# A helical minibinder on the surface of SlyA

The surface covered by the binder on SlyA, a transcriptional regulator from *Pseudoalteromonas*, consisted of one face of a helix and the loops beside it. Leucine, proline and tryptophan side chains formed a nonpolar patch there, bordered by serine, glutamine and several acidic residues.

Target sequence: MPFDLNNFIPYLLTLSGAKVSTAFASVYQDSLSTPQWRIMCHLRQQKSGLTSRQLCDYALLDKSTASRAINGLHAQLWVEVQPCAEDRRAKQVRLTPLGESLMDELEARALQWQQSLITELSAKEQALLKGCLQKLNRAAEASASRQA

Starting sequence of the 64-residue binder: SDKYKSIAEYRRILRHFFGLYRRAKRKGSPAAELFYRVAVNFIERARDEDRAFGDEFERRLAAI

A model of the two together, with the target as the first chain:
């Protein structure tokens, strides 16, 4: 069979991911940049906070992008920042109560937005989609480990 | 007490945030509705800890 880009699963995932991510930005873009949104999502999962190094790793951000995002979040009082005693170059970052309130509202908007996105998918199709994506993620991770 | 220290922090945060909300409202920004709902949520959390504080800031929000 000849190569057909519009039937090539890796391309379809990349295209759909880009379109969905672009459309999803409307949920947060009036209050947060994309790097800031990623950081807030990870801090939401870790009440004790995360170091700036962990945020770079988890949110897939370089140091300068993460630093600018954290500074902006701190200036708006969404997060608090404390020096890390064990590593003076590291900073401990966590949500403020105001940041928690912002994430309460944005997460509710995100879930509502998701429902509008998937309205044409049955519950069975949604479950299958999630399962297939998880399988592909595992396969891609296994492939990367073999090449390292 | 520890309660008053915490309330002072909430007061500082709310004054700053009302500034953000006020600016968004003046500009007709779509963020204004989000910021209003964030303020309501935050005030309700603060009311659980100090009812008079929550009542005060609810009145101040309504005046914006």
């Amino acid at each position: 069979m000849p190569f057909d880009l519009n039937n090539f699963i890796p391309y379809l995932l990349t295209l759909s991911g880009a379109k969905v991510s672009t459309a999803f930005a409307s949920v947060y873009q009036d209050s947060l940049s994309t790097p800031q949104w990623r950081i807030m999502c990870h801090l939401r999962q870790q009440k004790s906070g995360l170091t700036s190094r962990q945020l770079c790793d988890y949110a897939l951000l370089d140091k300068s992008t993460a630093s600018r995002a954290i500074n902006g979040l701190h200036a708006q009082l969404w997060v608090e920042v404390q020096p890390c005693a064990e590593d003076r170059r590291a900073k401990q970052v966590r949500l403020t109560p105001l940041g928690e309130s912002l994430m309460d509202e944005l997460e509710a908007r995100a879930l509502q937005w998701q429902q509008s996105l998937i309205t044409e998918l049955s519950a069975k199709e949604q479950a299958l989609l999630k399962g297939c994506l998880q399988k592909l993620n595992r396969a891609a991770e296994a492939s990367a480990s073999r090449q390292a | 007490s520890d309660k008053y220290k915490s309330i002072a922090e909430y007061r500082r945060i709310l004054r700053h945030f009302f500034g953000l909300y006020r600016r968004a409202k003046r500009k007709g920004s779509p963020a204004a509705e989000l910021f209003y709902r964030v303020a309501v949520n935050f005030i309700e959390r603060a009311r659980d800890e100090d009812r008079a504080f929550g009542d005060e800031f609810e009145r101040r929000l309504a005046a914006i």

Every structure and outcome described here was predicted, and none rests on a measurement. Each mutant was made from, and compared with, the baseline, meaning the best design up to that point. All swaps were in the binder, which met the target mainly through its first two helices.

## The two helices against the target face

With Glu33→Pro/Phe42→Tyr, computed binding went down. In the starting binder, Glu33 had no steady partner, while Phe42 rested against the target's Pro97, Leu98 and Ser101. The mutant could not be placed on the target with confidence. A proline may have disturbed the second helix, or the tyrosine hydroxyl may have been costly to bury, but the two effects could not be separated.

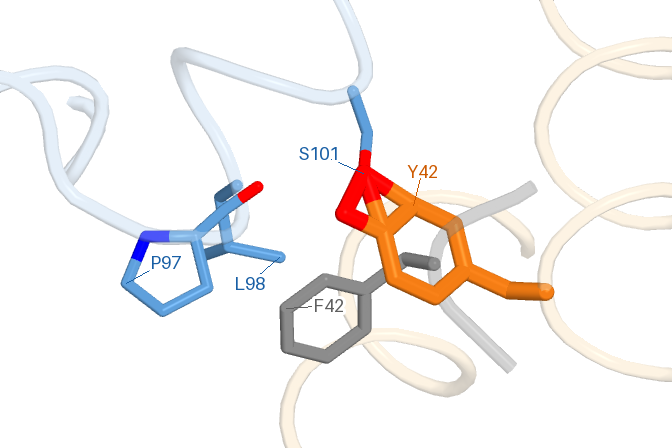
The binder's Phe42→Tyr swap, with the old side chain in gray, the new one in orange, and target residues Pro97, Leu98 and Ser101 in blue. The close-ups each come from a single predicted structure, whose polar contacts are dashed; only those that persist from model to model count as bonds in the text.

His16→Arg/Phe35→Tyr/Asn41→His also lowered computed binding. The binder's His16 had lain against target Leu77, its Phe35 had grazed target Ser31, and its Asn41 had hydrogen-bonded to target Ser101 and Asp104. No reliable arrangement emerged for the mutant. A histidine ring might not reproduce the bonds of the smaller asparagine amide, although the other swaps could also have contributed.

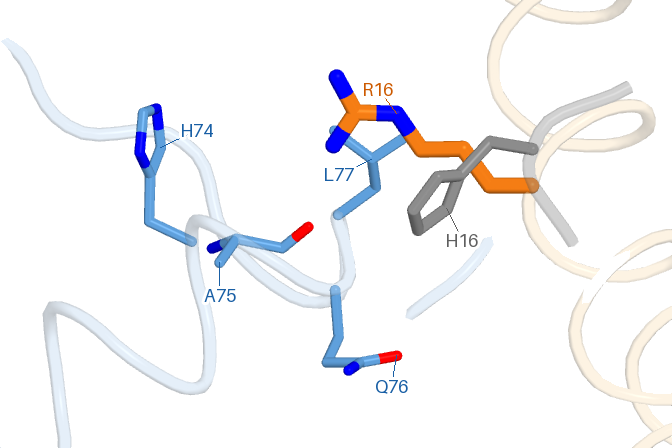
His16→Arg, with the mutant laid onto the earlier design's pose, beside target residues His74, Ala75, Gln76 and Leu77.

The single swap Arg37→Lys sent computed binding down. On the binder's second helix, Arg37 had leaned on target Glu105 and formed a salt bridge with it, whereas the mutant's position on the target was uncertain. Because lysine kept the positive charge, the result suggested that the reach or the broad guanidinium group of arginine mattered.

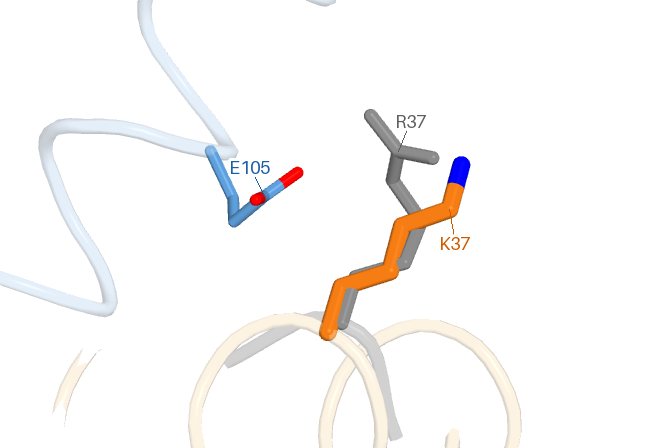
Arg37→Lys beside target residue Glu105.

## The leucine patch and its margins

For Asp2→Ile/Phe17→Ile, computed binding went up sharply, and this mutant became the baseline. In the binder's N-terminal loop, Asp2 had made no lasting contact, while Ile2 brushed target Pro97. On the first helix, Phe17 had pressed against target Trp78 and Leu98, and Ile17 kept only the latter. The binder's neighboring His16 now settled against target Gln76 and hydrogen-bonded to its side chain and backbone. A smaller residue at position 17 may have let the helix seat better, and removing Asp2 may have eased repulsion from an acidic surface. Neither swap was tested alone.

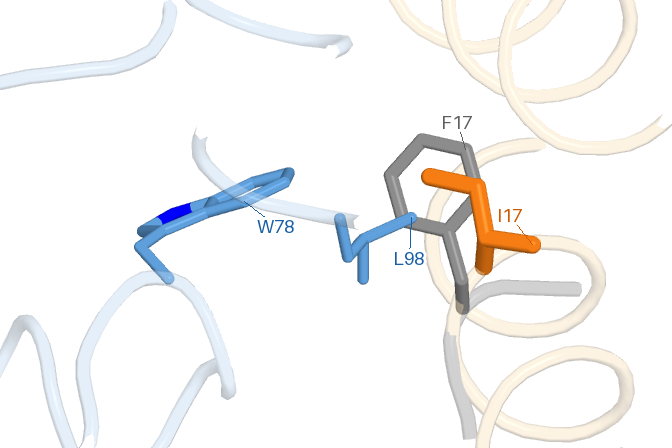
Phe17→Ile beside target residues Trp78 and Leu98.

His16→Val/Ala31→Lys drove computed binding far down. The baseline had set His16 against target Gln76 and Leu77, and Ala31 against target Asp30, but the mutant gave no trustworthy complex. A valine side chain cannot make the histidine's hydrogen bonds, which offered one explanation. Lysine may also have been too long for the space beside the target's aspartate, despite its complementary charge.

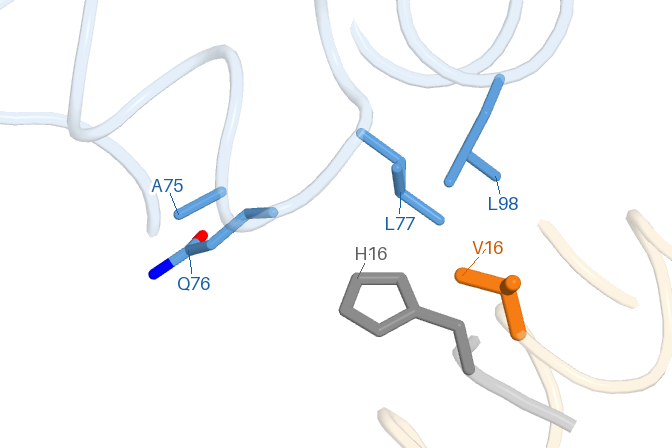
His16→Val beside target residues Ala75, Gln76, Leu77 and Leu98.

After Phe42→Met, computed binding went up, and the swap was carried forward. Methionine covered target Pro97 and Leu98, as phenylalanine had. Elsewhere, the binder's Ile13, Pro30 and Leu34 gained contact with target Leu77, Asp30 and Glu105, respectively, and its Arg45 was no longer near the like-charged target Arg44. In exchange, binder Val38 left target Glu105, and binder Asn41 lost its bond to target Asp104. The flexible side chain seemed to permit a small resettling of the interface.

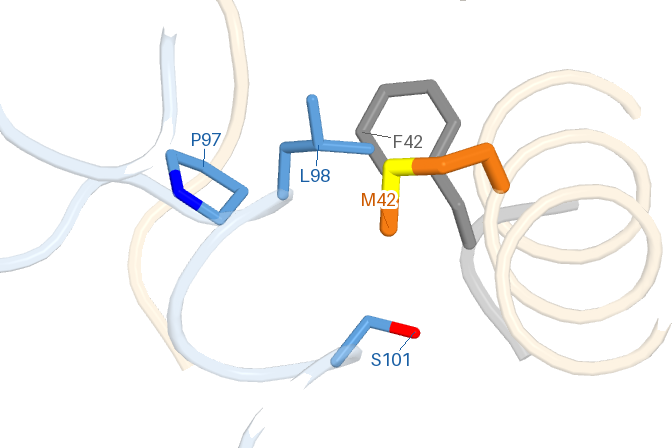
Phe42→Met beside target residues Pro97, Leu98 and Ser101.

Asp48→Glu left computed binding about the same, so the baseline stood. Neither acid, late in the second helix, engaged the target steadily. The binder's Val38 gained contact with target Leu98, while its Arg37 lost the salt bridge to target Glu105, a hint that this bridge was not essential.

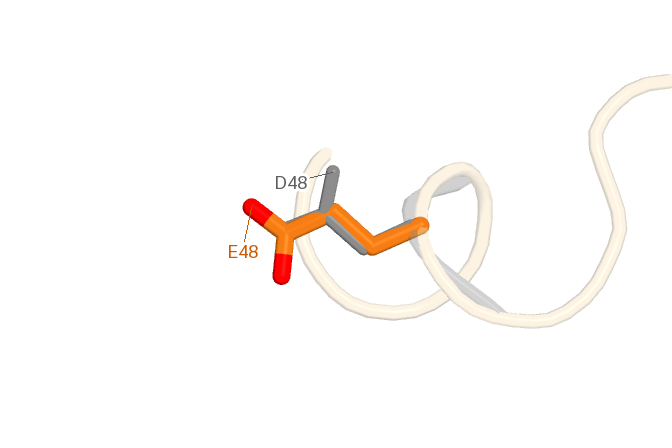
Asp48→Glu, with no target residue near enough to be drawn.

When Met42→Gly was introduced, computed binding went down. Glycine gave up the contact with target Pro97 and Leu98. The binder's Asn41 also stopped resting on target Ser101, though it gained a hydrogen bond to target Glu105. The loss of nonpolar cover was a likely cause, perhaps compounded by glycine's tendency to loosen a helix.

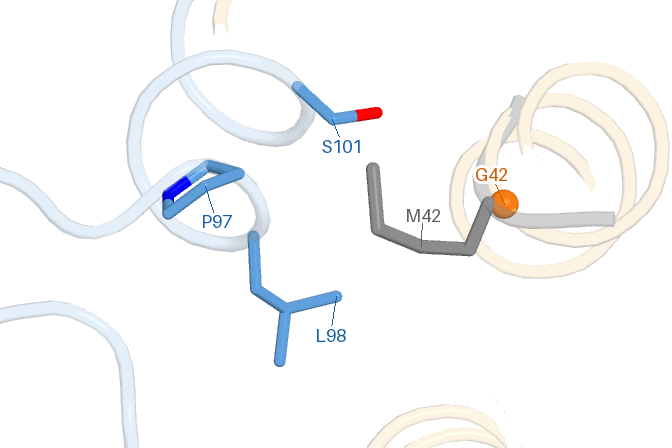
Met42→Gly beside target residues Pro97, Leu98 and Ser101.

## The periphery and the first helix

The mutant Ser1→Gln/Phe35→Tyr/Glu49→Ala showed no real change in computed binding and was not retained. The binder's first residue lost only a glancing contact with target Glu100, and position 49 had no steady partner before or after. Tyr35 lay against target Ser31 and Trp78 just as Phe35 had, so this site apparently had room for a hydroxyl group.

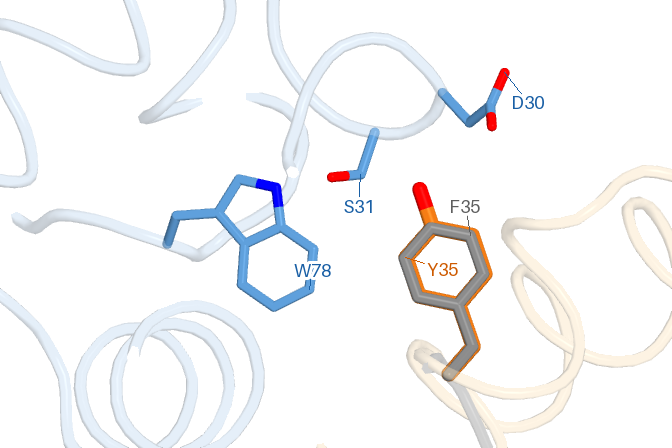
Phe35→Tyr beside target residues Asp30, Ser31 and Trp78.

With Ile13→Gly, computed binding held roughly level, and the baseline was kept. Ile13 had reached from the first helix to target Leu77 and Leu98, whereas glycine only skimmed the latter. The binder's Ile2 and Tyr4 withdrew from target Pro97, and Tyr4 lost a hydrogen bond to the backbone of target Leu98. Its Glu9 and Tyr10 took over the contact with that proline, although Glu9 came near the like-charged target Glu80. The new packing may have offset the losses.

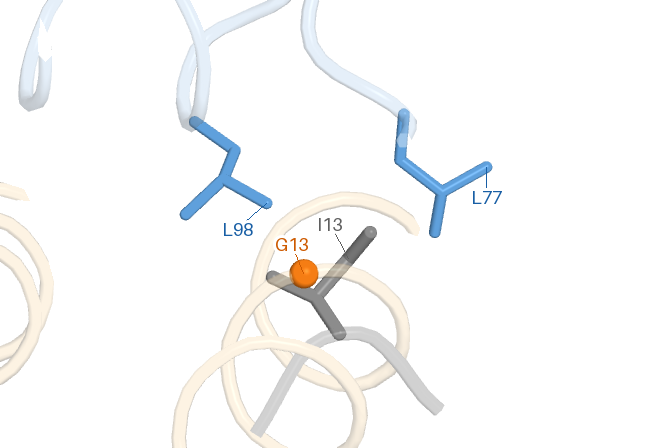
Ile13→Gly beside target residues Leu77 and Leu98.

Arg12→Lys made little difference to computed binding and was set aside. Both side chains extended from the first helix to make only faint contact with target Leu77. With the charge preserved, there was probably little to gain or lose.

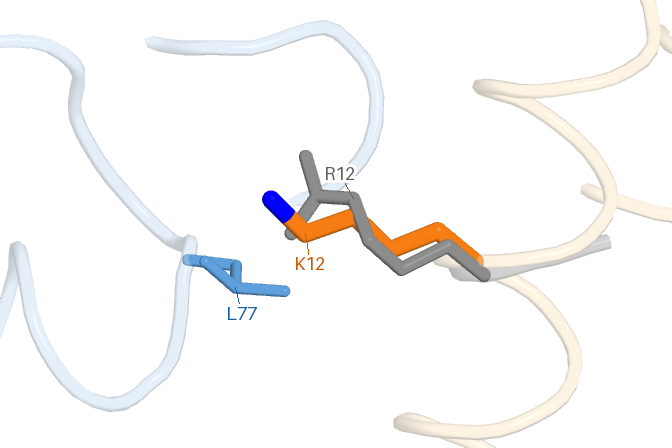
Arg12→Lys beside target residue Leu77.

Under Ile13→Gly/Met42→Phe/Asp48→Glu, computed binding went up, and all three swaps entered the baseline. Gly13 lightly touched target Leu77 and Leu98, Phe42 took methionine's place on target Pro97 and Leu98, and Glu48 remained without a partner. The binder's Val38 regained target Glu105, and its Asn41 again bonded to target Asp104. Against this, binder Arg45 returned to the vicinity of target Arg44, binder Tyr4 lost its bond to the backbone of target Leu98, and binder Leu34 and Phe35 parted from target Glu105 and Trp78, respectively.

These mixed changes did not clearly explain the gain. The swaps at positions 13 and 48 had each been neutral alone, and methionine had earlier outperformed phenylalanine, so the preference at position 42 appeared to depend on the rest of the sequence.

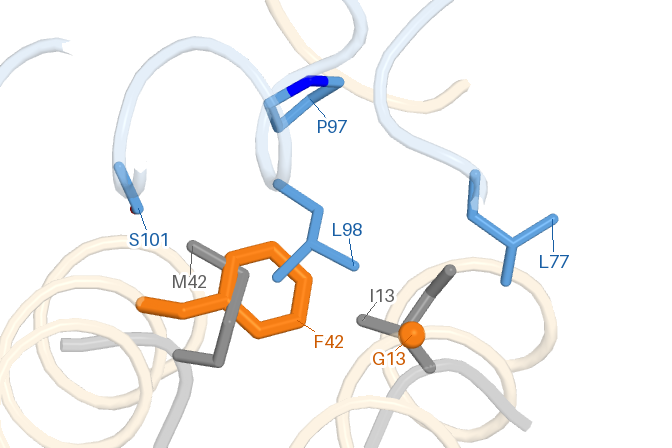
Met42→Phe and Ile13→Gly beside target residues Leu77, Pro97, Leu98 and Ser101.

## The second helix and the polar border

Pro30→Ser/Ala31→Thr brought computed binding down. At the start of the second helix, position 30 still grazed target Asp30 and position 31 still sat against it. The binder's Phe35 and Val38 lost contact with target Ser31 and Glu105, respectively, and its Asn41 bonded to the backbone of target Ser101 instead of the side chain. Binder Leu34 newly met target Glu105, and binder Phe42 met target Ser101. Losing the proline or adding a branched threonine may have nudged the whole helix.

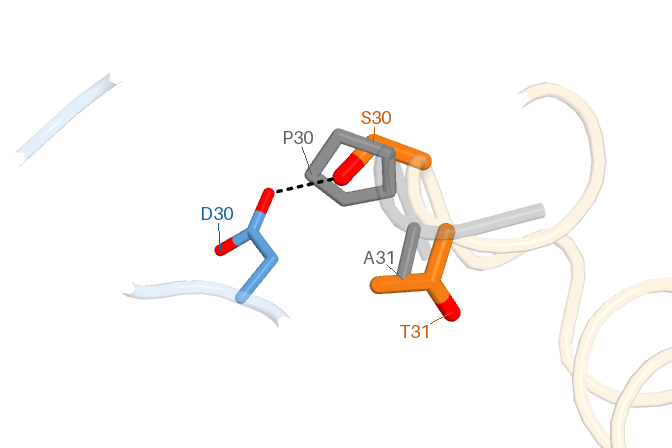
Ala31→Thr and Pro30→Ser beside target residue Asp30.

With Arg12→Gln/Arg37→Lys/Val38→Asn, computed binding went down steeply. The binder's positions 12 and 37 kept their respective contacts with target Leu77 and Glu105. Val38 had nestled among target Ser101, Leu102 and Glu105, whereas Asn38 lost the glutamate and hydrogen-bonded to the leucine's backbone. Binder Asn41 lost its bonds to target Ser101 and Asp104, and new links from binder Ile2 and Arg45 to target Glu100 evidently did not compensate. A polar amide probably suited the valine's site poorly, but Arg37→Lys had been unfavorable alone and may have shared the responsibility.

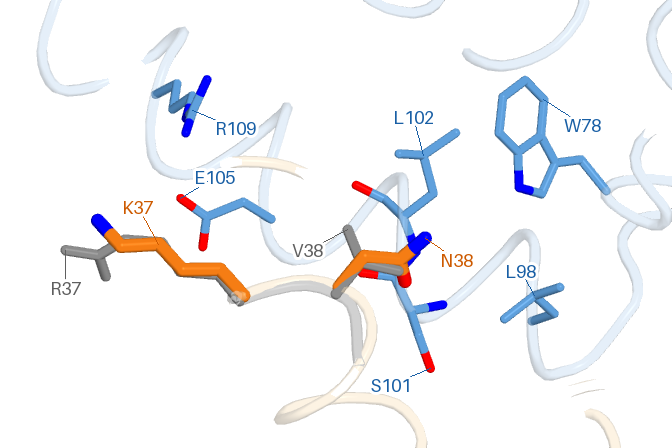
Val38→Asn and Arg37→Lys beside target residues Trp78, Leu98, Ser101, Leu102, Glu105 and Arg109.

Val38→Phe by itself produced a large drop in computed binding. The ring reached target Trp78 and Leu98 as well as Ser101 and Leu102, and the binder's Ile2 and Arg45 again linked to target Glu100. However, binder Arg37 came away from target Glu105, and binder Asn41 lost both its hydrogen bond and its packing with target Ser101. The bulky ring seemed to win its own contacts by prying its neighbors off the target helix.

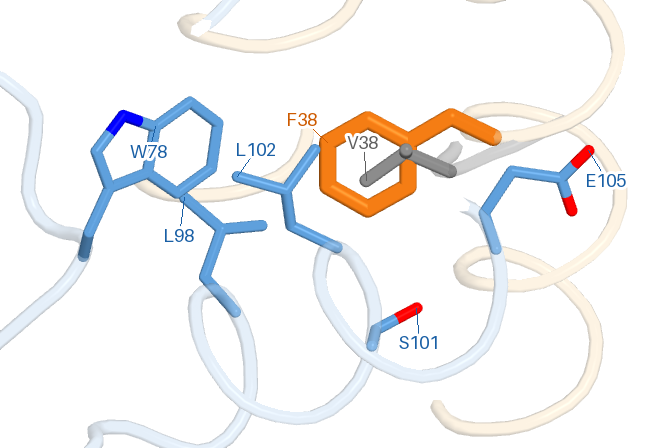
Val38→Phe beside target residues Trp78, Leu98, Ser101, Leu102 and Glu105.

In the mutant His16→Ile/Pro30→Lys/Arg45→Leu, computed binding went down. Ile16 lay against target Gln76, Leu77 and Leu98 but lacked the histidine's hydrogen bonds, and Lys30, like proline, scarcely met target Asp30. The binder's Arg45 had rested on target Pro97 and Glu100, hydrogen-bonded to target Ser101 and formed a salt bridge with target Asp104, whereas Leu45 merely brushed the serine. Binder Asn41 also lost its bonds to that serine and aspartate. The loss of polar pairing on both helices was a plausible cause, though no single swap could be blamed.

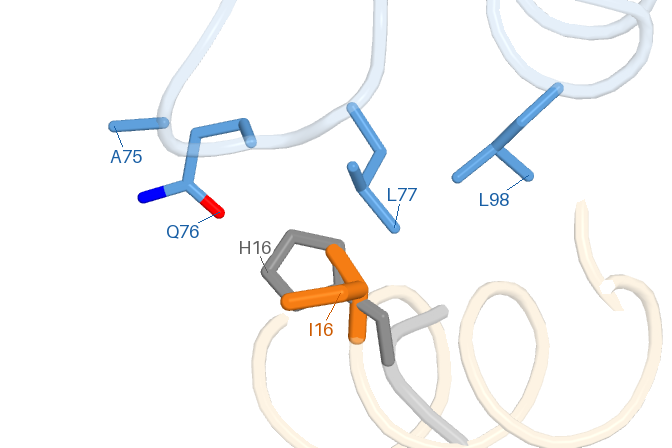
His16→Ile beside target residues Ala75, Gln76, Leu77 and Leu98.

## The interface as a whole

The best design differed from the start by Asp2→Ile/Ile13→Gly/Phe17→Ile/Asp48→Glu. Its computed binding was far above that of the starting binder, and its interface was predicted with confidence.

Best sequence: SIKYKSIAEYRRGLRHIFGLYRRAKRKGSPAAELFYRVAVNFIERAREEDRAFGDEFERRLAAI

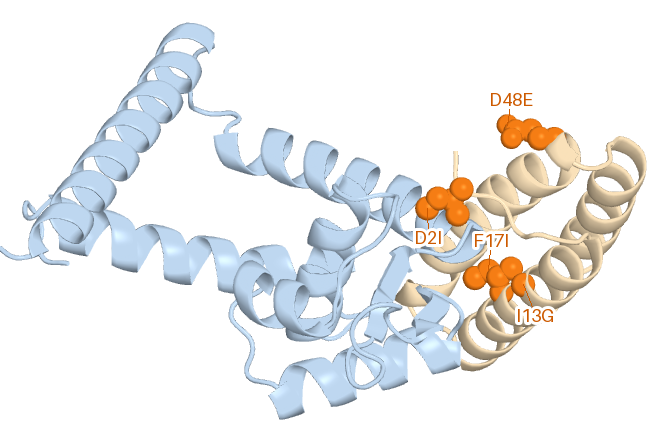
The whole final complex, with the target in pale blue, the binder in pale orange, and the side chains that differ from the start as orange spheres.

The predictions favored a binder that covered the target's Pro97, Leu98 and Leu102 with nonpolar side chains of fitting size. In the binder, this meant a compact valine at position 38 and phenylalanine or methionine at 42, depending on the surrounding sequence. Isoleucines at 2 and 17 were favored as a pair, and Tyr4, Leu20 and Leu34 extended the packing but were never varied.

Around this center, the predictions favored specific polar partners: histidine at binder position 16 for target Gln76, asparagine at 41 and arginine at 45 for target Ser101 and Asp104, and arginine at 37 for target Glu105. They also favored keeping the binder's Pro30 and Ala31 beside target Asp30. Except for position 37, these preferences were inferred from combined swaps. Binder positions 1, 12, 13, 35, 48 and 49 each tolerated some change.

The predictions argued against an aromatic ring at 38, glycine at 42 and lysine at 37, and less directly against a polar residue at 38, a proline within the second helix, or nonpolar replacements at 16 and 45. They favored side chains that filled their own sites while leaving the neighboring hydrogen bonds in place.